# Designing a minibinder for a DJ-1_PfpI domain-containing protein

The target is a DJ-1_PfpI domain-containing protein from Ecdysozoa.

Target sequence: MEEVELVQNGSKLMASSAKVGQILQEQESAGRLIAAICAAPIALKSHGIAKNNKVTSHPCVKKEMEDGGYHYSEERVVHDGSVVTSRGPGTAHEFGVKLVEILKGKDKAEEVKKPMILNF

Starting binder sequence: QEEIVEEAEVEEGGKSLSMYIFDGFAFLRYRDDDDDVLVIEPSKFRPLLRHLYHFFRHVLIRQ

This is the structural model for those sequences.
């Protein structure tokens, strides 16, 4: 049982990591948007994406991001260049609204915020 | 065309939104004629993934 779980985890990680890197690198090379929330920003570091950008993340990976040379911010959503990052489930609505703003404009983003009751 | 197992997909009016999981991450991909956006989340937080998927489906696909 545990041997099967270990093989599955290791095989899944190895089989997917190079492909994740390729997908991210293609998105970056095309100048297209990459958005990462919670602990997912560590994938930027793992695959050399958006080096030296201002980023945020879940606090649990702050040190990892800083060690990768990113300019760490504790803002709830950070948009720098073609990359948007955010911190976790508590910032997910703000993260989503920021993406709508980038894709469809500020007027659309404001329309979206009304039913979400986000008047902070 | 998607090669990895898809958890959900919708296509309407020249726009698509899909989500799929591999390598410990969940991917949300929104595409239309002008945009191709890749959103990455940790796969173990399924409620967050599904929340963002439905949010984008409602806002970006439905208009």
């Amino acid at each position: 049982m545990e041997e099967v779980e270990l093989v599955q985890n290791g095989s899944k990680l190895m089989a997917s990591s190079a492909k994740v890197g390729q997908i991210l690198q293609e998105q970056e090379s095309a100048g297209r948007l990459i958005a990462a929330i919670c602990a997912a920003p560590i994938a930027l570091k793992s695959h050399g994406i958006a080096k030296n950008n201002k980023v945020t993340s879940h606090p649990c990976v702050k040190k990892e991001m800083e060690d990768g040379g990113y300019h760490y911010s504790e803002e709830r959503v950070v948009h720098d260049g073609s990359v948007v990052t955010s911190r976790g489930p508590g910032t997910a609505h703000e993260f989503g609204v920021k993406l709508v703003e980038i894709l469809k404009g500020k007027d659309k983003a404001e329309e979206v915020k009304k039913p979400m009751i986000l008047n902070f | 065309q998607e090669e990895i197992v898809e958890e959900a997909e919708v296509e309407e009016g020249g726009k698509s939104l899909s989500m799929y999981i591999f390598d410990g991450f969940a991917f949300l991909r929104y595409r239309d004629d002008d945009d191709d956006v890749l959103v990455i989340e940790p796969s173990k937080f399924r409620p967050l993934l599904r929340h963002l998927y439905h949010f984008f489906r409602h806002v970006l696909i439905r208009q």

All structures and binding effects described here are computed predictions, not laboratory measurements.

## The strand that pairs with the target

Step 1 is V39Y. Binder V39, on the fourth strand, packs against target A35 and F95. Predicted affinity decreases relative to the parent, the best design so far, which is kept. The tyrosine retains both neighbours and reaches target I37, but a large ring with a polar tip may fit this nonpolar site poorly.

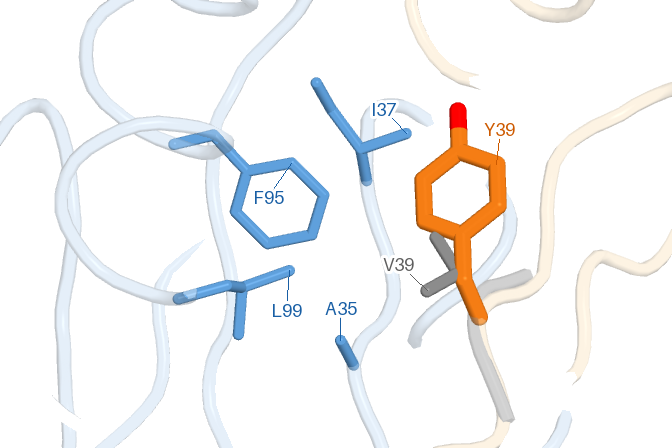
V39Y with target A35, I37, F95 and L99, showing the old side chain in gray, the new one in orange and target residues in blue. Here and below, any dashes link polar atoms that lie close in one sampled model; only those that persist from model to model count as bonds in the text.

Step 2 is P42A, replacing a proline that rests on target C38 and A39. The change is predicted to be neutral, and the parent stays. Alanine touches target S11 and A40 instead, while binder F25 leaves target A40. The proline ring appears dispensable.

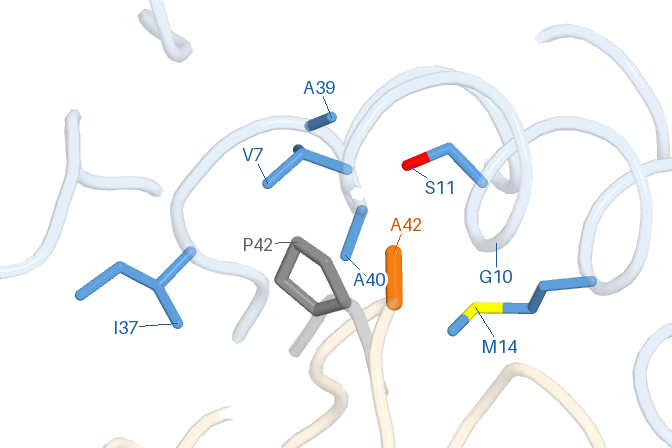
P42A with nearby target residues, including S11, A39 and A40.

Step 3 is V37F. Binder V37 lies against target L33 and L103. Predicted affinity stays about the same, so valine remains. Phenylalanine meets the same leucines, although binder D36 and L38 lose contact with target Q27. The site seems to accept a larger hydrophobic group without rewarding it.

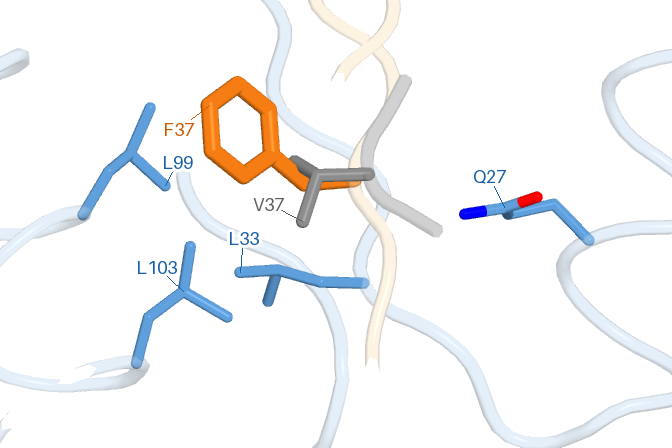
V37F with target Q27, L33, L99 and L103.

Step 4, V37Y, replaces the same valine beside target L33 and L103. Modelled affinity falls below the parent's, and the change is dropped. Tyrosine also touches both leucines, while contacts shift elsewhere. Since phenylalanine is tolerated, the likely cost is the hydroxyl, which gives up water without finding a target hydrogen-bond partner.

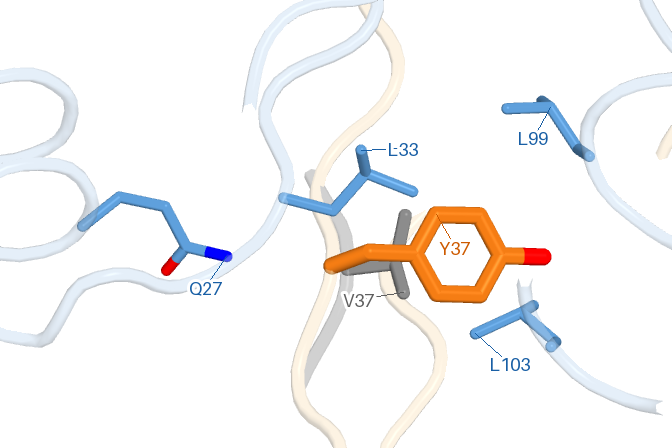
V37Y with target Q27, L33, L99 and L103.

Step 5 combines F22Y and I40S. Binder F22 covers target S16, K19 and V20; binder I40 packs on target L24 and A40 and forms backbone hydrogen bonds with target A35 and I37. The pair is predicted to destabilize binding and is discarded. Y22 moves to target K19 and I23, while S40 keeps only the bond to A35. Lost packing and weaker strand pairing are plausible causes, but neither change is isolated.

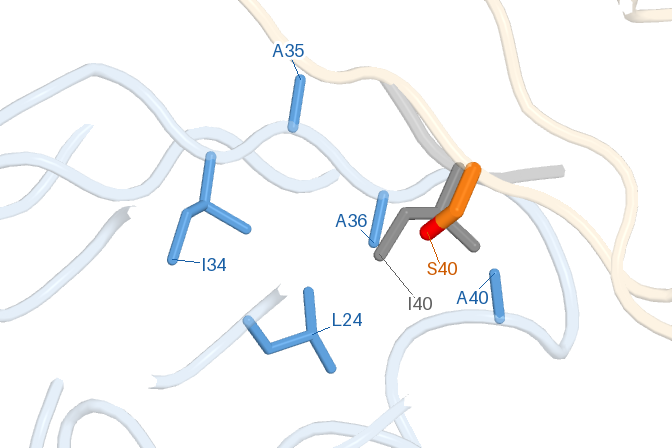
I40S with target L24, I34, A35, A36 and A40.

## The hydrophobic face and adjoining loop

Step 6 combines V39I and H51F. Binder V39 touches target A35 and F95, and H51, on the binder's helix, packs against and hydrogen-bonds to target H93. Predicted affinity goes up sharply, making this variant the parent. The binder shifts: I39 adds target L99, and F51 gives up the hydrogen bond but covers target A92 as well as H93. Both changes plausibly bury more nonpolar surface, though their shares of the gain are unknown.

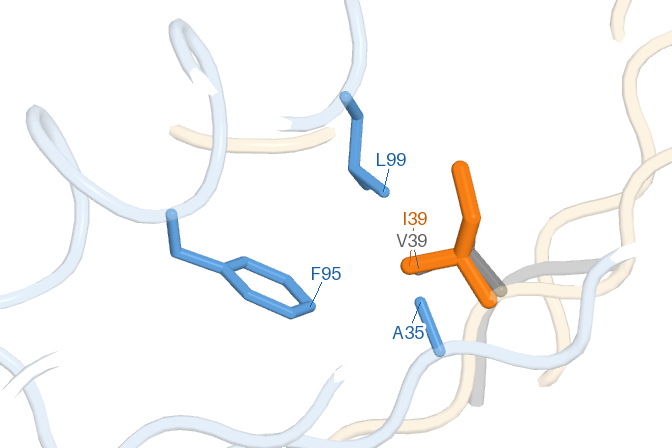
V39I with target A35, F95 and L99.

Step 7 combines F25W and P42I. Binder F25 sits on target A40 and A43, and binder P42 on target C38. Computed affinity decreases, and the parent is kept. W25 additionally reaches target M14 and I42, and the new isoleucine meets target S11 and A39. However, the binder moves, and its F22 leaves target S16 and S17. The added bulk may disturb the overall fit.

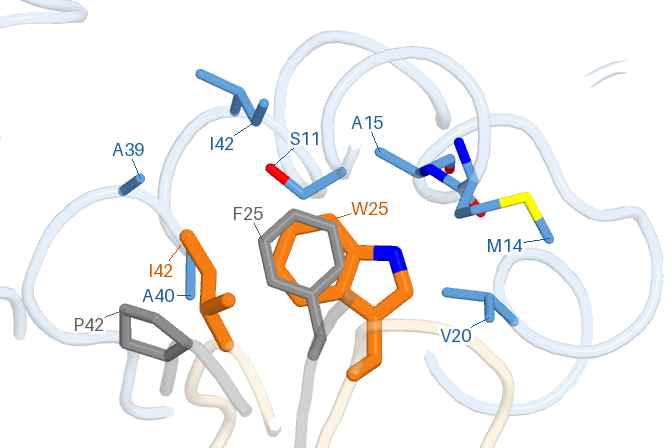
F25W and P42I with target residues including S11, M14, A39, A40 and I42.

Step 8 is F45E, in the loop before the binder's helix. In this parent, F45 packs on target P89. The prediction is strongly destabilizing, so phenylalanine stays. Glutamate finds no lasting contact, and the binder shifts, bringing its L48 onto P89. An aromatic ring stacks well against proline, whereas a carboxylate probably prefers solvent.

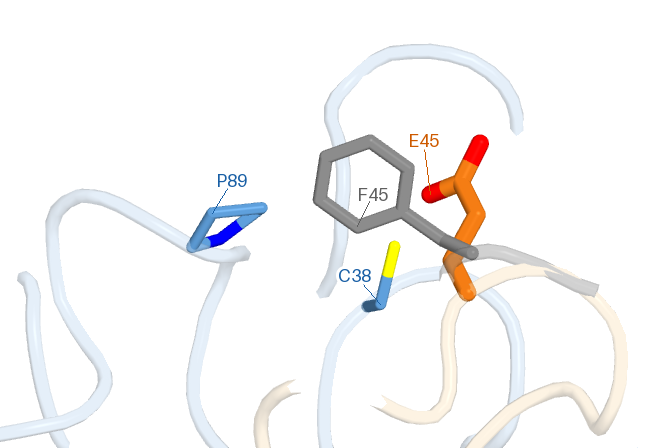
F45E with target C38 and P89.

Step 9 combines E3V and F56L. Binder E3 has no steady target contact, while F56, on the helix, touches target G96 and L99. Predicted affinity is essentially unchanged, and neither change is adopted. V3 only grazes target S16, and L56 makes no persistent contact. The ring at position 56 seems to contribute little, unless E3V offsets its loss.

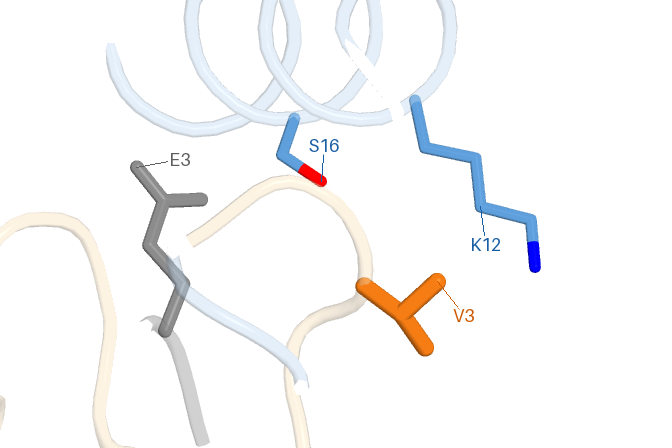
E3V with target K12 and S16, with the old binder overlaid on the new pose.

Step 10 combines V37L and F55L. Binder V37 contacts target L33 and L103, while binder F55 spans target G96, V97, V100, V112 and M116. Modelled affinity drops far below the parent's, and the pair is rejected. As the binder shifts, L37 adds target L99, but L55 retains only G96 and V112. The shrunken footprint at position 55 is a likely cause, although this pair alone cannot establish that.

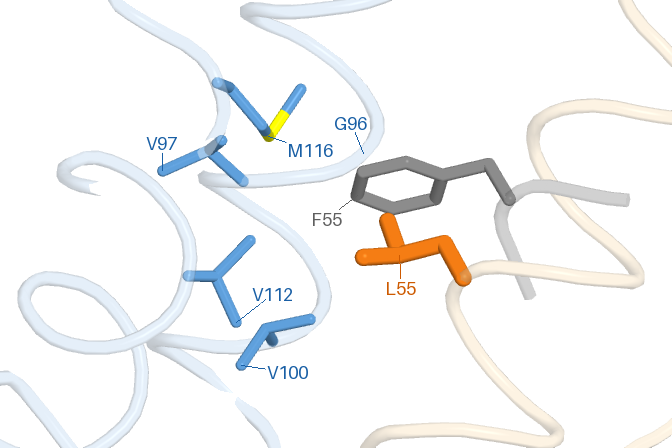
F55L with target G96, V97, V100, V112 and M116.

Step 11 tests F55L alone, removing the ring from the same patch around target G96. It is predicted to be strongly destabilizing, and the parent stands. Leucine reaches only target G96 and V100, and the displaced binder loses the salt bridges from its D32 and D35 to target K104. Glycine's lack of a side chain probably leaves a hollow that a broad ring fills better than leucine. This change could account for step 10 by itself.

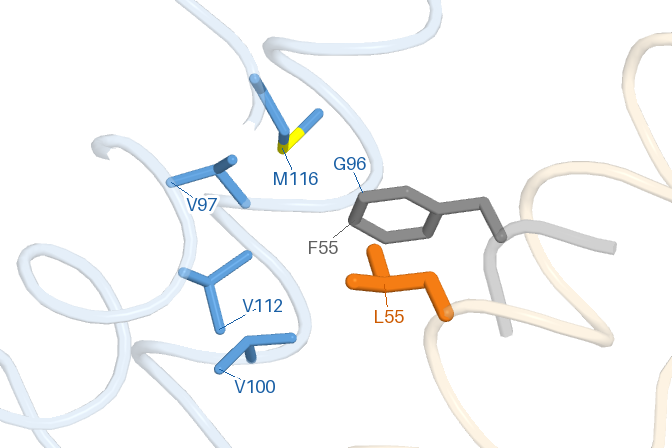
F55L with target G96, V97, V100, V112 and M116.

## The paired strand and its surroundings

Step 12 combines V37E and L38T. Binder V37 packs on target L33 and L103; binder L38 lies against target L24 and Q27 and pairs its backbone with target L33 and A35. Predicted affinity goes down steeply, so the parent remains. No reliable bound arrangement emerges, leaving the new contacts unknown. Placing a charge between leucines and shortening the hydrophobic neighbour could each be costly.

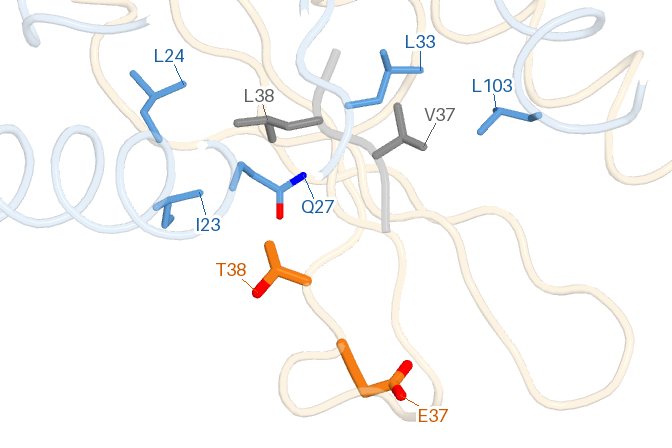
V37E and L38T overlaid on the parent's pose, with target I23, L24, Q27, L33 and L103.

Step 13 combines I39E and F56W. Binder I39 touches target A35, F95 and L99, and binder F56 touches target G96 and L99. Expected affinity decreases greatly, and both changes are discarded. The binder's placement is too uncertain to read contacts from. Burying glutamate in a nonpolar site is a likely penalty, though tryptophan could also crowd the helix.

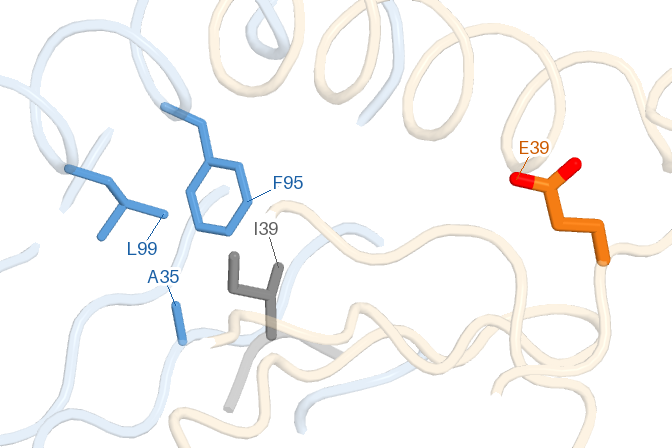
I39E overlaid on the parent's pose, with target A35, F95 and L99.

Step 14 combines Q1D and F55L. Binder Q1 has no regular target partner, while F55 covers target G96, V97, V100, V112 and M116. The computed effect is strongly destabilizing, and the parent is retained. D1 also finds no partner, L55 misses V97 and M116, and the salt bridges to target K104 disappear as the binder moves. The resemblance to step 11 points to F55L.

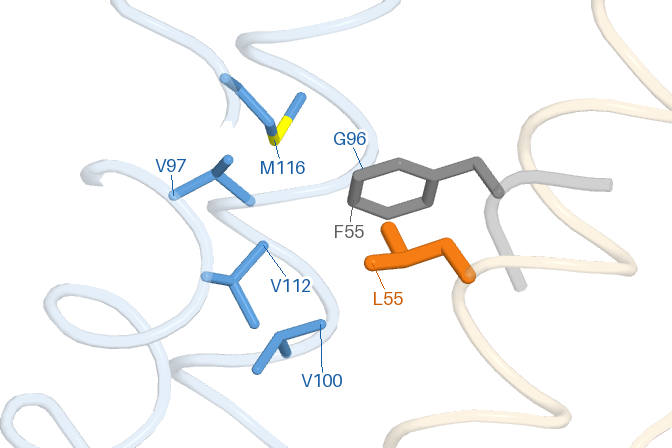
F55L with target G96, V97, V100, V112 and M116.

Step 15 combines Y30F and D36Y. Binder Y30 brushes target K104. Binder D36 packs against target R32, forms a salt bridge with it, and makes a backbone hydrogen bond to target Q27. Predicted affinity falls sharply, so neither change is kept. In the shifted complex, F30 just reaches target L103, and Y36 keeps the backbone bond and packs on Q27 and R32 without the salt bridge. Losing that charge pair may matter, but the missing hydroxyl at position 30 could too.

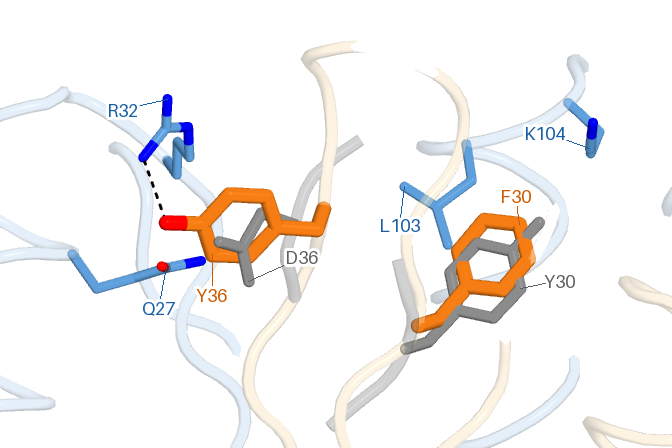
Y30F and D36Y with target Q27, R32, L103 and K104.

Step 16 is D35H. Binder D35 rests on target L103 and forms a salt bridge with target K104. Modelled affinity increases, and the variant becomes the parent. Histidine still packs on L103 and hydrogen-bonds to its backbone, and binder Y30 now packs there too. Near the end of this target helix, a ring that can donate a hydrogen bond seems more useful than aspartate's charge, perhaps because binder D32 already pairs with K104.

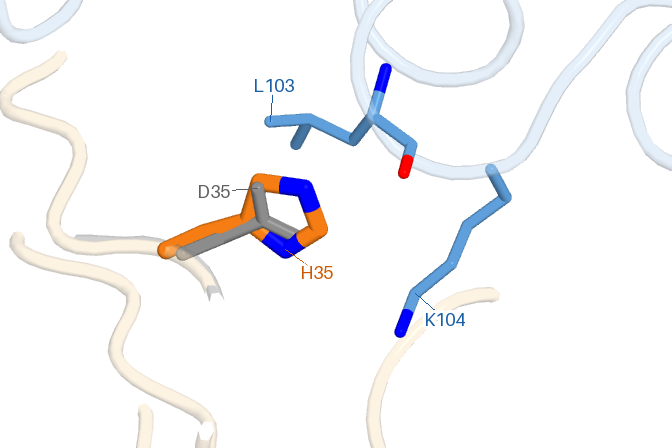
D35H with target L103 and K104.

## The loop at P89 and positions off the interface

Step 17 combines E2H and F45E. Binder E2 makes no steady target contact, while F45 lies on target P89. The pair is predicted to destabilize binding and is dropped. Neither new residue engages the target consistently, and binder L48 moves onto P89. As in step 8, it apparently cannot replace the ring.

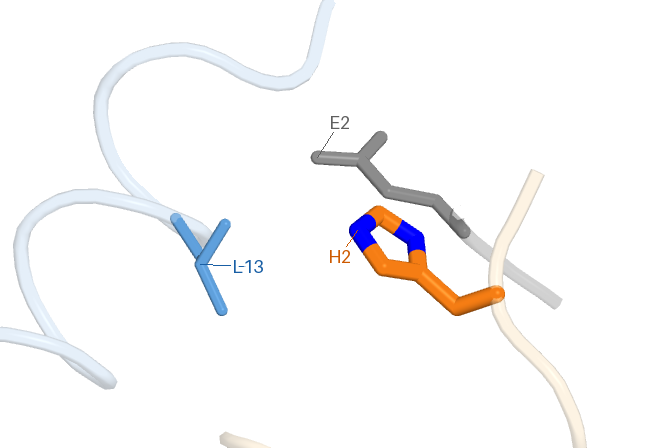
E2H with target L13, with the old binder overlaid on the new pose.

Step 18 applies F45E alone to the current parent, again removing the ring from target P89. Predicted affinity goes down, and the parent stays. Glutamate has no stable partner, and the binder shifts, losing contacts between its Y30 and target K104 and between its F55 and target V97. F45E thus seems sufficient to explain step 17.

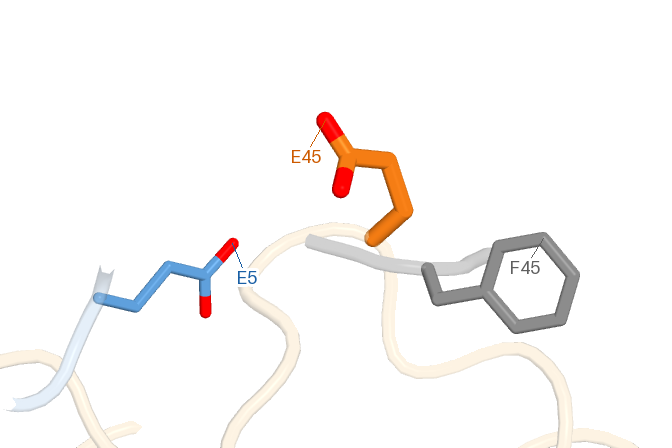
F45E with target E5, with the old binder overlaid on the new pose.

Step 19 combines I21T and F45E. Binder I21, on the second strand, has no lasting target contact, while F45 packs on target P89. Computed affinity decreases greatly, and the parent is kept. Neither replacement holds a contact, and the binder shifts much as in step 18. The contacts do not explain the larger loss; threonine might weaken the binder's own fold.

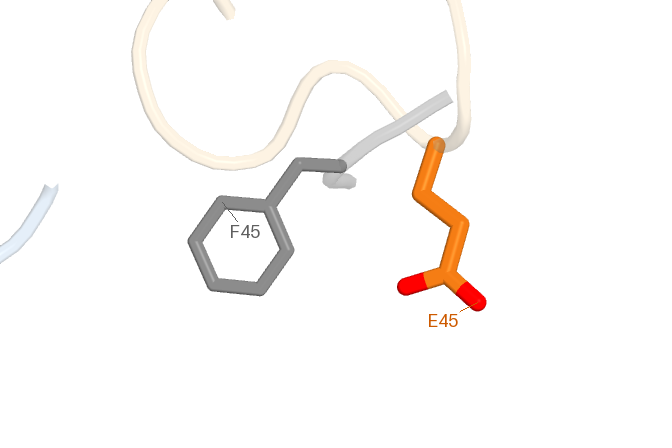
F45E with the old binder overlaid on the new pose and no target residue near enough to draw.

## What the target wants from a binder

The best design overall comes from step 16 and carries D35H, V39I and H51F. It is predicted to bind far better than the start, with a confidently modelled interface.

Final binder sequence: QEEIVEEAEVEEGGKSLSMYIFDGFAFLRYRDDDHDVLIIEPSKFRPLLRFLYHFFRHVLIRQ

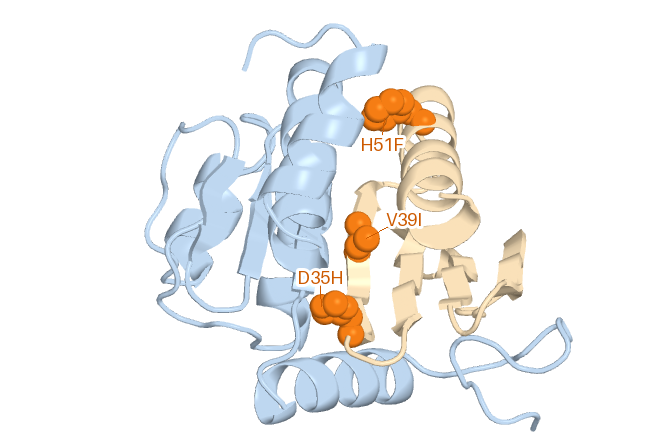
The whole final complex, with the target in pale blue, the binder in pale orange and side chains that differ from the start as orange spheres.

The predictions favor a binder strand whose L38 and I40 pair with the target backbone at L33, A35 and I37, with hydrophobic side chains along positions 37 to 40. Valine or phenylalanine suits position 37. Isoleucine at 39, against target A35, F95 and L99, is favored together with phenylalanine at 51, over target A92 and H93.

The clearest predicted needs are phenylalanine at binder position 55, over the patch around target G96, and at 45, against target P89. At the rim, the predictions favor histidine at 35 for target L103, and the best design retains binder D32 and D36 opposite target K104 and R32. Positions 42 and 56 appear to tolerate smaller side chains.

The predictions argue against tyrosine at 37 or 39, leucine at 55 and glutamate at 45. With less certainty, because the changes come in pairs, they also discourage polar or charged residues along 37 to 40, extra bulk at 25 and 42, and loss of the acid at 36.